The target is an acyl carrier protein from Betaproteobacteria.

Target sequence (residues cited without a prefix): MDILTVIRDFLHDRLEIDPATIQPETTLAELQIDSLMLVELIFECEDKFHVTFERDTPAPKNIGELVVIVEEFIAESKKTEQT

Starting antibody Fv (chains H: and L:, each numbered sequentially): VH: QVQLVQSGAEVKKPGASVKVSCKASGYNVNKRLIHWVRQAPGQGLEYMGWIDIKRGKTNYAQKFQGRVTMTRDTSISTVYMEVRRLRSDDTAVYYCATNEGYKRVWGQGTLVTVSS VL: DIVMTQSPSSLSASVGDRVTITCRASQNIDKNLHWYQHEPGKAPKLLIYAASNLAGGVTSRFSGSGSGTDFTLTISTLQPEDFATYYCLQLYSISLTFGGGTKVDIK

The two are predicted to dock like this:
Amino acid sequence: MDILTVIRDFLHDRLEIDPATIQPETTLAELQIDSLMLVELIFECEDKFHVTFERDTPAPKNIGELVVIVEEFIAESKKTEQT
Amino acid sequence: QVQLVQSGAEVKKPGASVKVSCKASGYNVNKRLIHWVRQAPGQGLEYMGWIDIKRGKTNYAQKFQGRVTMTRDTSISTVYMEVRRLRSDDTAVYYCATNEGYKRVWGQGTLVTVSS
Amino acid sequence: DIVMTQSPSSLSASVGDRVTITCRASQNIDKNLHWYQHEPGKAPKLLIYAASNLAGGVTSRFSGSGSGTDFTLTISTLQPEDFATYYCLQLYSISLTFGGGTKVDIK
């Protein structure tokens, strides 16, 4: 499942944002995503990709940073899975 | 529209535990996280963590890890937040909250007073 | 966790006054700071996002400034509906933290 598609679907379903307007450079501030909506978006990514974000992970400033964070945790989980 | 109704005020002694309920009603409540926040007298809001009603997944803020347990009963759309080993500085109003789009929906708050 | 220190904890002011509230982060949080207005029994209302951007539907009497560790909320001309408690909230880390709040009372 594509990470950007999961994010676009969540934002469309929860906030009625047109998925086509969501690009890697789109900031969370532009989307008016506050702290509680951010943790819900993070949980959506954790649930869909079977990862757990570390507590000290910096909050992403834009969608592309969130994608990178999810990619990193997916890679970490595959490394653990092989052991 | 979503509404959150909390259990009533409680008075506890140090060392006891308290379990606060938050009943959610409205459209698609099972698709939402329920967040817990508290406000001690004369202090700011303090984030405690969240629970996912559908699967019961939880996430606790570091300060509360090990002392707080959140559970749910999906049959009555209710989440519970329990604080164990209460101290006087746990005296606060405890709120549940959720998001309905950009709208933040709050419970009415539950005062927990911890006194010897 | 990132500690948010807010000052003053309370203030009294008259309608028409200029009010300034500050928030200091324990580490650099860039512009990842939001301001909320809270009246007991009501939902907190977002006023300023990303340090300086006015939220939709919020009167231009409110403004925010700062970056790094020091942030300011300004109410240019205090109105009767503005007495409330104001909070800063950091979004730099996903371990969210709020400031202690500033209660604004009208004289």
């Amino acid at each position: 499942m594509d990470i950007l598609t999961v994010i676009r679907d969540f934002l469309h379903d929860r906030l009625e944002i047109d998925p086509a307007t969501i690009q890697p450079e789109t900031t969370l501030a532009e989307l008016q995503i506050d702290s509680l909506m951010l943790v819900e978006l993070i949980f959506e990514c954790e649930d869909k990709f079977h990862v757990t974000f570390e507590r000290d992970t910096p909050a992403p400033k834009n969608i592309g940073e969130l994608v990178v964070i999810v990619e990193e945790f997916i890679a970490e989980s595959k490394k653990t899975e092989q052991t | 529209q979503v509404q959150l109704v909390q259990s009533g005020a409680e008075v506890k002694k140090p060392g006891a535990s308290v379990k606060v309920s938050c009943k959610a009603s409205g459209y698609n409540v099972n698709k939402r996280l329920i967040h817990w926040v508290r406000q001690a007298p004369g202090q700011g809001l303090e984030y405690m963590g969240w629970i996912d009603i559908k699967r019961g997944k939880t996430n606790y803020a570091q300060k509360f890890q090990g002392r707080v347990t959140m559970t749910r009963d999906t049959s009555i759309s209710t989440v519970y937040m329990e604080v164990r080993r209460l101290r006087s500085d746990d005296t606060a109003v405890y709120y549940c909250a959720t998001n309905e789009g950009y709208k933040r929906v709050w419970g009415q708050g539950t005062l927990v007073t911890v006194s010897s | 966790d990132i500690v948010m220190t807010q000052s003053p904890s309370s203030l009294s002011a008259s309608v028409g006054d200029r009010v300034t509230i500050t928030c200091r982060a324990s580490q650099n949080i860039d512009k990842n700071l939001h301001w909320y207005q809270h009246e007991p029994g009501k939902a907190p209302k977002l006023l300023i996002y990303a340090a300086s951007n006015l939220a939709g539907g919020v009167t231009s009497r409110f403004s925010g400034s700062g970056s790094g560790t020091d942030f300011t909320l300004t109410i240019s001309t205090l109105q009767p509906e503005d007495f409330a408690t104001y909070y800063c909230l950091q979004l730099y880390s996903i371990s969210l933290t709020f400031g202690g709040g500033t209660k604004v009372d009208i004289k």

All structures and outcomes here are computed predictions, not laboratory measurements.

## Round 1: H:L33Y + H:R55K

Consider H:L33Y + H:R55K. In the starting design, our first lead, H:Leu33 rests against Val39, Glu40 and Phe43 on a target helix, and H:Arg55 forms a salt bridge with Asp47. The pair badly hurts predicted binding. No reliable placement emerges, so contacts cannot explain the loss.

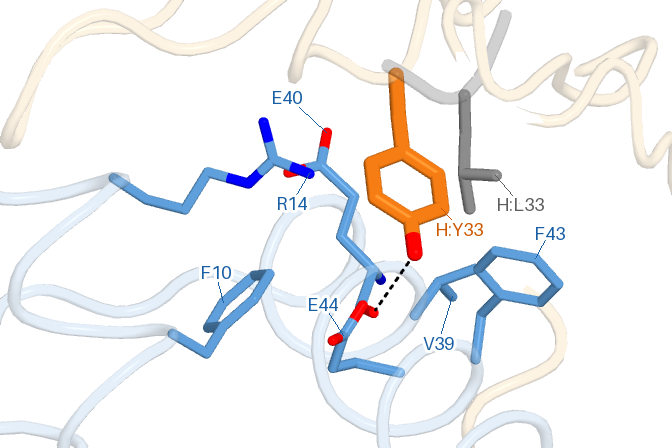
H:L33Y near Val39, Glu40 and Phe43, with the old side chain gray, the new one orange and target residues blue. Each close-up shows one of several predicted models, with close polar atoms joined by dashes; the text follows the consensus of the predictions, so the two can differ.

## Round 2: H:L33M + H:N99Q

This variant replaces the helix-facing H:Leu33 and also H:Asn99, which touches Met37 and hydrogen-bonds to Arg14 and Glu40. The predicted verdict is an impaired binder. H:Met33 keeps only Glu40, H:Gln99 grazes Asp34 and Met37, and H:His35 loses its Glu40 hydrogen bond. The longer side chains may fit this helix less closely.

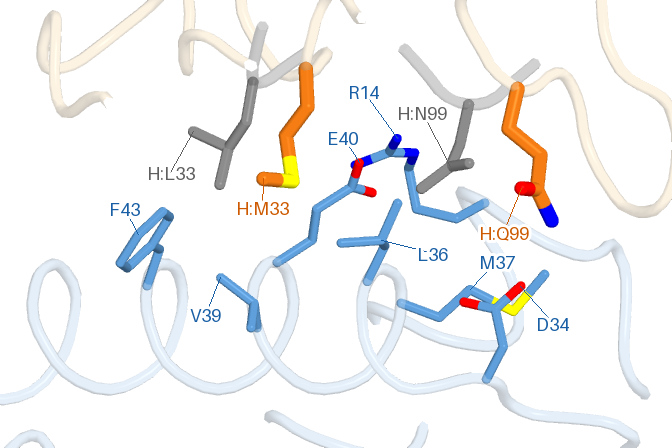
H:L33M + H:N99Q with Met37, Val39, Glu40 and Phe43.

## Round 3: H:R55M + H:G101L

H:Arg55 pairs with Asp47, while H:Gly101 brushes Arg14, Leu15 and Met37. Compared with the current lead, these substitutions produce looser predicted binding. Neutral H:Met55 forfeits the salt bridge. H:Leu101 meets Leu15, but its neighbors lose hydrogen bonds to Arg14 and Leu31, suggesting that the added bulk disturbs CDR-H3.

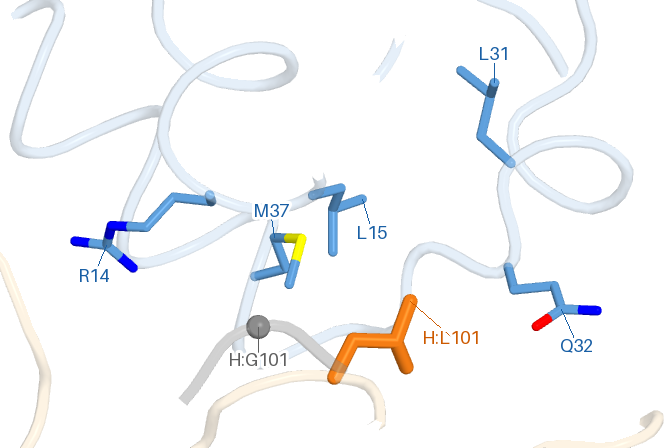
H:G101L beside Arg14, Leu15 and Met37.

## Round 4: L:A50R + L:L89F

L:Ala50 has no consistent target contact, and L:Leu89 touches Ser35. With both enlarged, the modelled complex weakens sharply. Crowding is possible, but the binder cannot be placed reliably enough to tell.

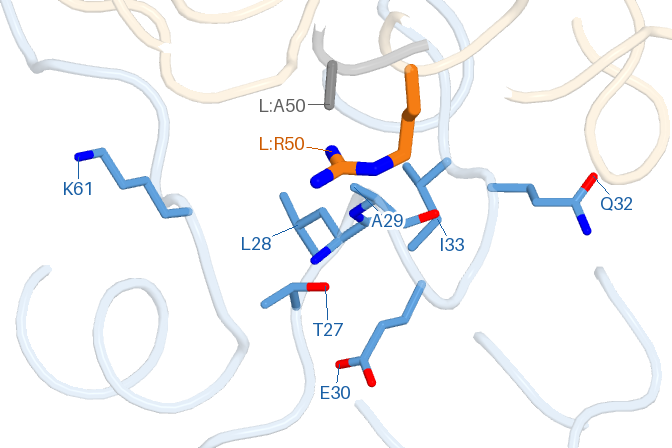
L:A50R overlaid on the lead's pose, near Ala29, Glu30 and Gln32.

## Round 5: H:Y102H + L:S93T

H:Tyr102 lies against Leu15 and Gln32 and hydrogen-bonds to the Leu31 backbone; L:Ser93 skims Thr57, Pro58 and Ala59. With both substitutions included, the binder is expected to underperform the current lead. H:His102 engages only Leu15, and L:Thr93 touches Asp56. The smaller ring probably cannot reach across to Leu31 and Gln32.

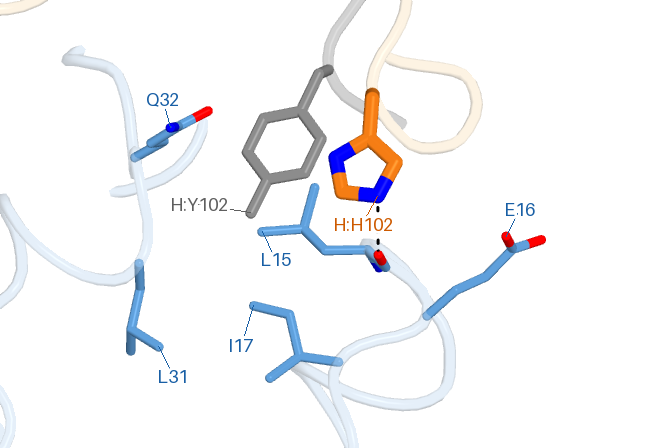
H:Y102H among Leu15, Leu31 and Gln32.

## Round 6: H:W50I + H:N99W

H:Trp50 covers Val39 and Phe43, and H:Asn99 contacts Arg14, Met37 and Glu40. Taken together, the substitutions appear to disfavor predicted binding strongly. H:Ile50 keeps the same partners with a smaller side chain, while H:Trp99 retains only Met37. Reduced hydrophobic coverage and lost hydrogen bonds could both contribute.

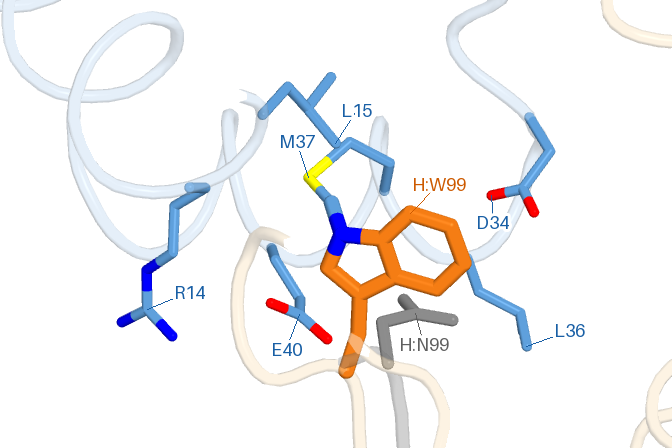
H:N99W near Arg14, Met37 and Glu40.

## Round 7: H:L33I + L:I94L

Now consider exchanging isomers. H:Leu33 touches Val39, Glu40 and Phe43; L:Ile94 touches Ile42, Phe53, Thr57 and Ala59, with a backbone hydrogen bond to Thr57. The exchange hurts predicted binding. H:Ile33 loses Val39, and L:Leu94 holds only Ile42 and Phe53. Since hydrophobicity hardly changes, shape is the likely cause.

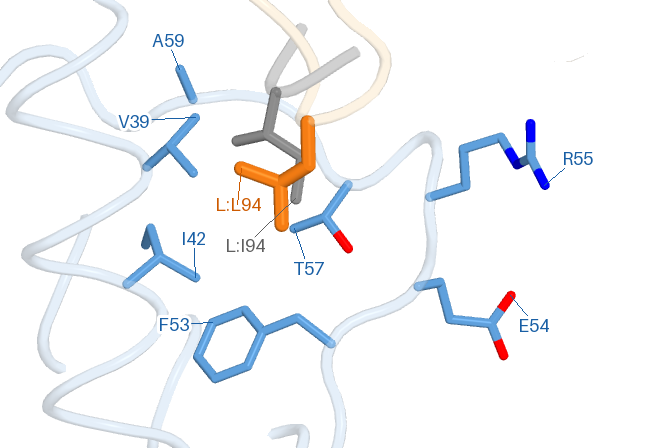
L:I94L with Ile42, Phe53, Thr57 and Ala59.

## Round 8: H:L33T

Only H:Leu33, against Val39, Glu40 and Phe43, changes here. The computed verdict is a poorer binder. H:Thr33 reaches only Glu40, and the H:His35 hydrogen bond to Glu40 and H:Arg55 salt bridge to Asp47 disappear. Threonine seems too short and polar to cover Val39 and Phe43.

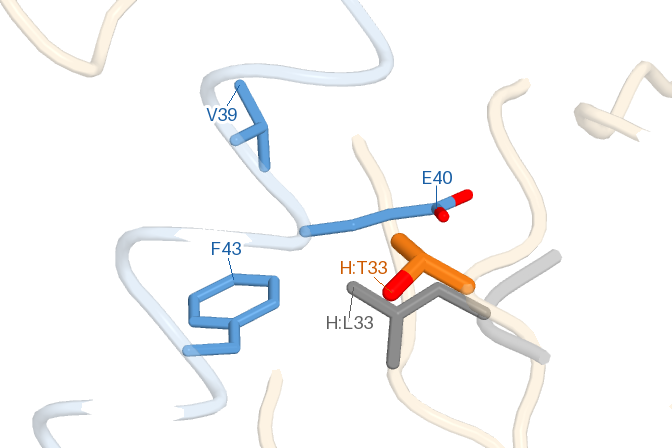
H:L33T facing Val39, Glu40 and Phe43.

## Round 9: H:L33Q + L:S95V

H:Leu33 sits on the same helical patch, while L:Ser95 touches the target's Arg55 and hydrogen-bonds to its backbone. Against the current lead, the pair gives much looser predicted binding. H:Gln33 bonds to Arg14 but leaves Val39. L:Val95 still touches Arg55 without the hydrogen bond, and L:Ile94 loses its bond to Thr57. Reversing the polarity may be costly at either site.

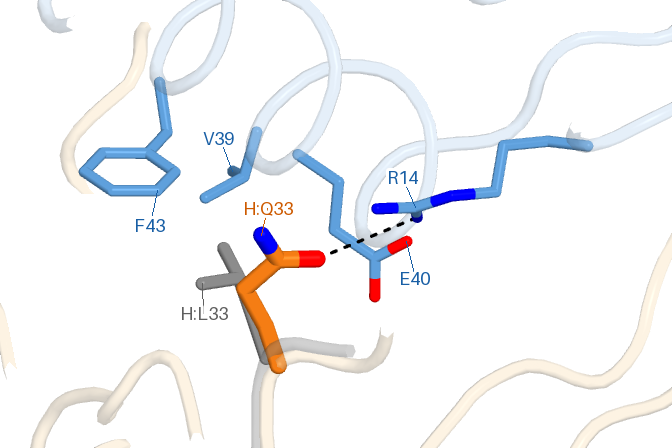
H:L33Q with Arg14, Val39, Glu40 and Phe43.

## Round 10: L:S93G

L:Ser93 only brushes Thr57, Pro58 and Ala59. With glycine there, the modelled complex holds about as well as before, and the lead is unchanged. L:Gly93 gains a backbone hydrogen bond to Thr57, while L:Tyr92 and L:Ile94 lose theirs. The gains and losses plausibly cancel.

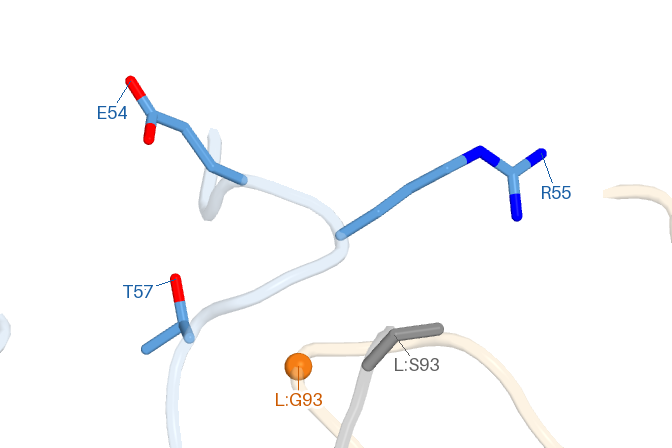
L:S93G near Glu54, Arg55 and Thr57, with the lead overlaid on the new pose.

## Round 11: H:L33D + L:I94T

H:Leu33 contacts Val39, Glu40 and Phe43, and L:Ile94 sits against Ile42 and Phe53. Carrying both substitutions, the binder is predicted to fall far behind the current lead. No dependable structure results, though lost hydrophobic surface and an acid beside Glu40 are plausible liabilities.

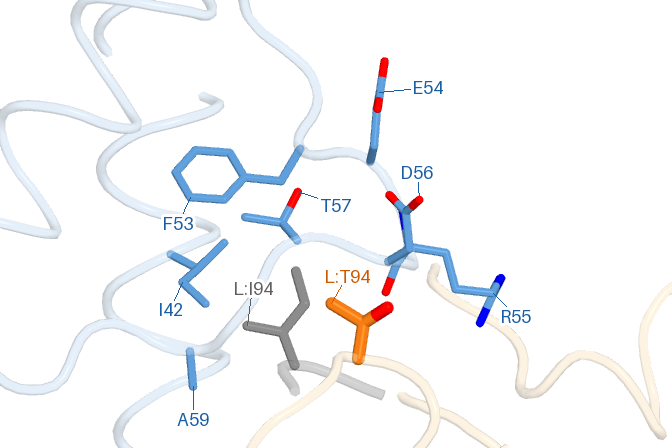
L:I94T overlaid on the lead's pose, near Ile42, Phe53 and Thr57.

## Round 12: H:Y102L + L:I94T

H:Tyr102 spans Leu15, Leu31 and Gln32, while L:Ile94 covers Ile42 and Phe53. Together, these substitutions appear unfavorable for predicted binding. The binder shifts, leaving H:Leu102 on Leu15 alone and L:Thr94 grazing Leu36 and Val39. Either side chain's lost contacts could be responsible.

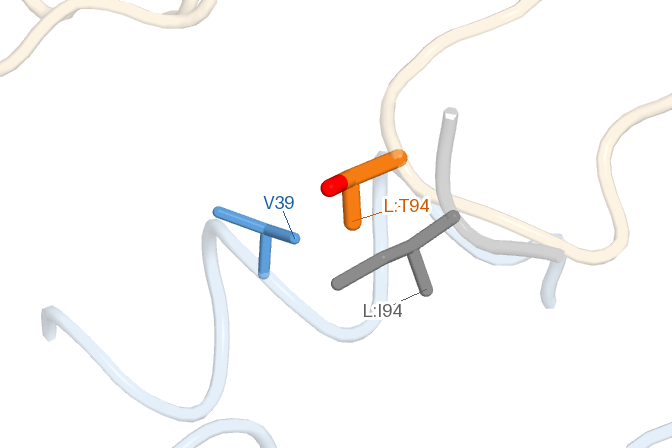
L:I94T near Val39, with the lead overlaid on the new pose.

## Round 13: L:Y92G + L:S93P

Turn to CDR-L3, where L:Tyr92 makes a backbone hydrogen bond with Ala59 and L:Ser93 skims Thr57 to Ala59. These substitutions greatly harm predicted binding. Neither new residue holds a contact, and the binder moves. Flexible glycine beside rigid proline probably reshapes the loop.

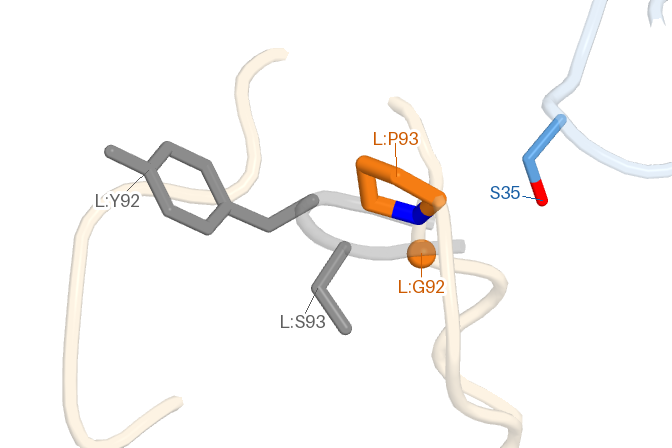
L:Y92G + L:S93P near Ser35, with the lead overlaid on the new pose.

## Round 14: H:Y102R

This variant changes only H:Tyr102, the partner of Leu15, Leu31 and Gln32. The predicted verdict is a weaker binder. H:Arg102 touches Leu15 and hydrogen-bonds to the Leu31 and Gln32 backbones. Like histidine and leucine, however, it loses the packing against Gln32, suggesting that tyrosine's shape matters beyond its hydrogen bond.

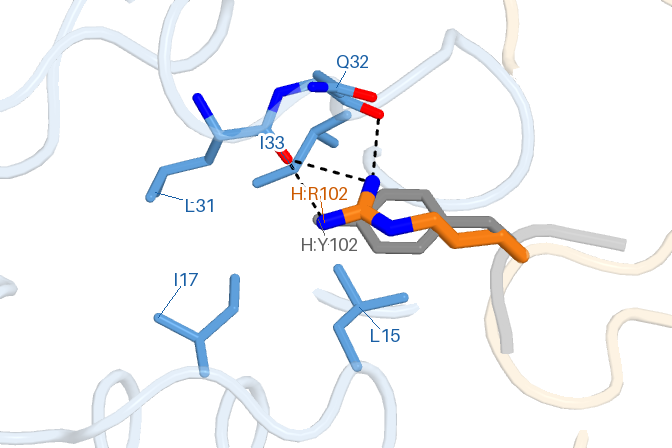
H:Y102R among Leu15, Leu31 and Gln32.

## Round 15: L:Y49L + L:I94V

Framework residue L:Tyr49 touches Ala29, and L:Ile94 contacts Ile42, Phe53, Thr57 and Ala59. Compared with the current lead, the pair produces tighter predicted binding and is carried forward. L:Leu49 settles against Gln32, Ile33 and Asp34, while L:Val94 touches Ile42, Phe53 and Arg55. L:Leu46 and L:His34 also reach Asp34 and Ser35, respectively. Closer seating of the light chain may explain the gain, though neither substitution is isolated.

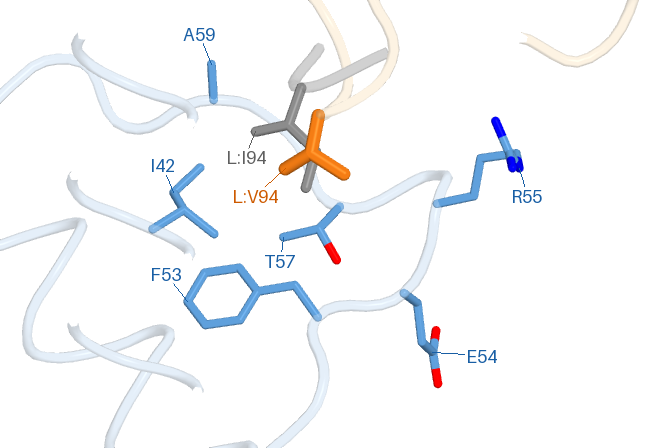
L:I94V with Ile42, Phe53 and Arg55.

## Round 16: H:R32K

H:Arg32 lies close to Arg14, another positive charge. Owing to the lysine substitution, the modelled complex weakens. The like charges remain close, H:Asn99 loses its hydrogen bond to Arg14, and L:Asp30 loses its salt bridge to Lys61. The cost seems indirect.

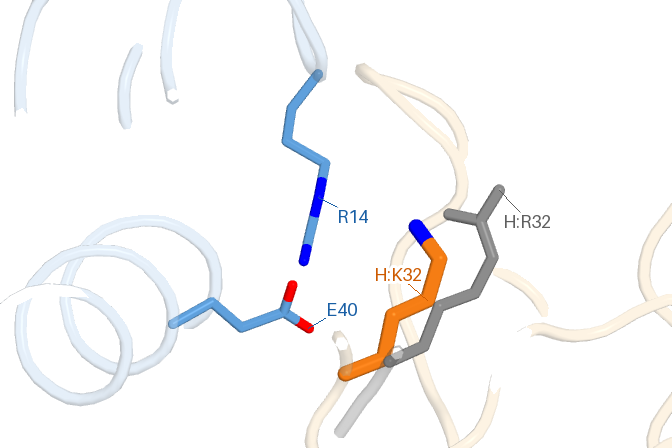
H:R32K near Arg14 and Glu40.

## Round 17: H:R104F

H:Arg104 forms a salt bridge with Asp34 and touches Leu36. With phenylalanine included, the binder is predicted to outbind the current lead, and replaces it. H:Phe104 itself makes no lasting contact, but the binder shifts: H:Lys31 pairs with Glu44, and H:Leu33 gains Leu36 and a backbone hydrogen bond to Glu40. The benefit probably comes from this repositioning.

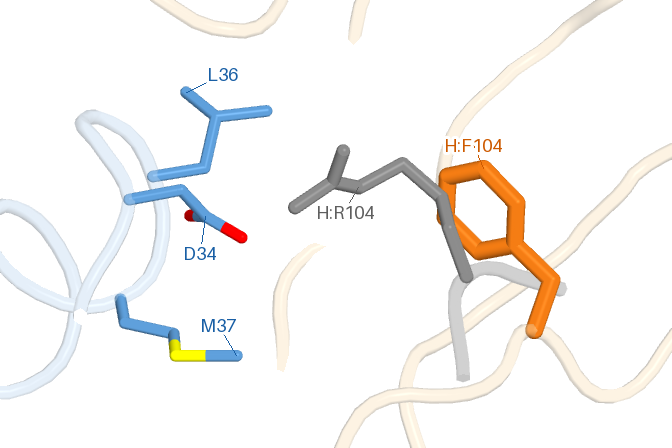
H:R104F near Asp34, Leu36 and Met37.

## Round 18: H:D52H + H:N99R

H:Asp52 touches Phe43, while H:Asn99 has no consistent partner in the shifted lead. Taken together, the substitutions appear to favor predicted binding, and both are kept. H:His52 stays on Phe43, and H:Arg99 forms a salt bridge with Asp34, the former partner of H:Arg104. Restoring that pairing and removing a negative charge near an acidic helix may both help.

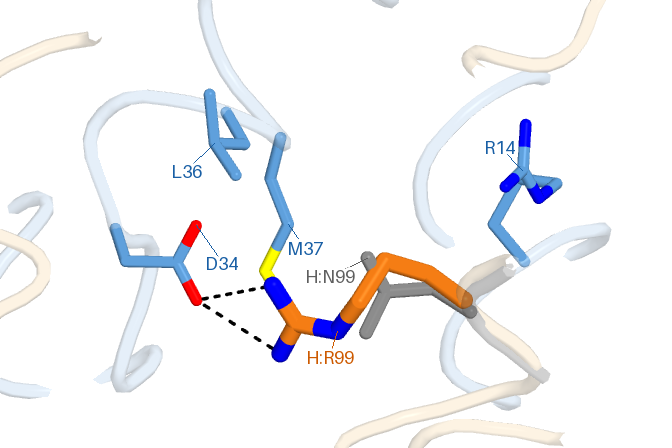
H:N99R with Arg14, Asp34, Leu36 and Met37.

## What the predictions favor

The best design carries L:Y49L + L:I94V + H:R104F + H:D52H + H:N99R. It is predicted to bind far better than the start, with a confidently modelled interface.

Final sequence: VH: QVQLVQSGAEVKKPGASVKVSCKASGYNVNKRLIHWVRQAPGQGLEYMGWIHIKRGKTNYAQKFQGRVTMTRDTSISTVYMEVRRLRSDDTAVYYCATREGYKFVWGQGTLVTVSS VL: DIVMTQSPSSLSASVGDRVTITCRASQNIDKNLHWYQHEPGKAPKLLILAASNLAGGVTSRFSGSGSGTDFTLTISTLQPEDFATYYCLQLYSVSLTFGGGTKVDIK

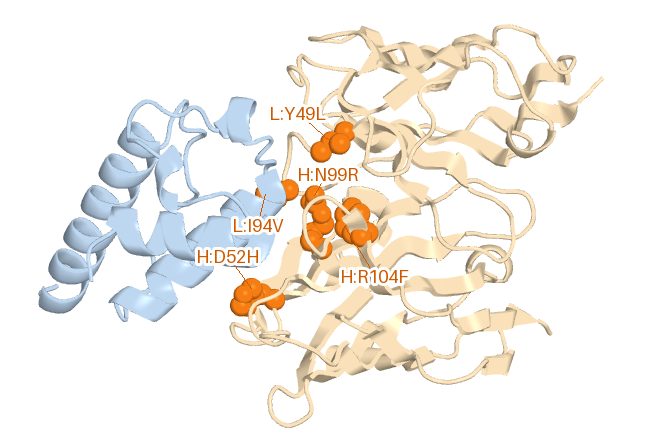
The final complex, with the target pale blue, the binder pale orange and substituted side chains as orange spheres.

The predictions favor a hydrophobic center over Leu36, Val39 and Phe43, supplied by H:Leu33 and H:Trp50, with L:Val94 and L:Leu96 on Leu36 in the final pose. Beside it, they favor tyrosine at H:102 to span Leu15, Leu31 and Gln32, while L:Leu49 meets Gln32 and CDR-L3 hydrogen-bonds to Ser35. Positive side chains suit the surrounding acids: H:Arg99 pairs with Asp34, H:Lys31 with Glu44, H:Arg55 with Glu46 and H:Lys54 with Asp47.

Single substitutions argue for keeping H:Leu33, H:Tyr102 and H:Arg32. Paired substitutions caution, less directly, against threonine at L:94, bulk at H:101, replacing H:Arg55, and adjacent glycine and proline in CDR-L3. Avoid judging a residue by its own contacts alone: giving up the H:Arg104 salt bridge improves predicted binding, apparently by letting the whole interface settle differently.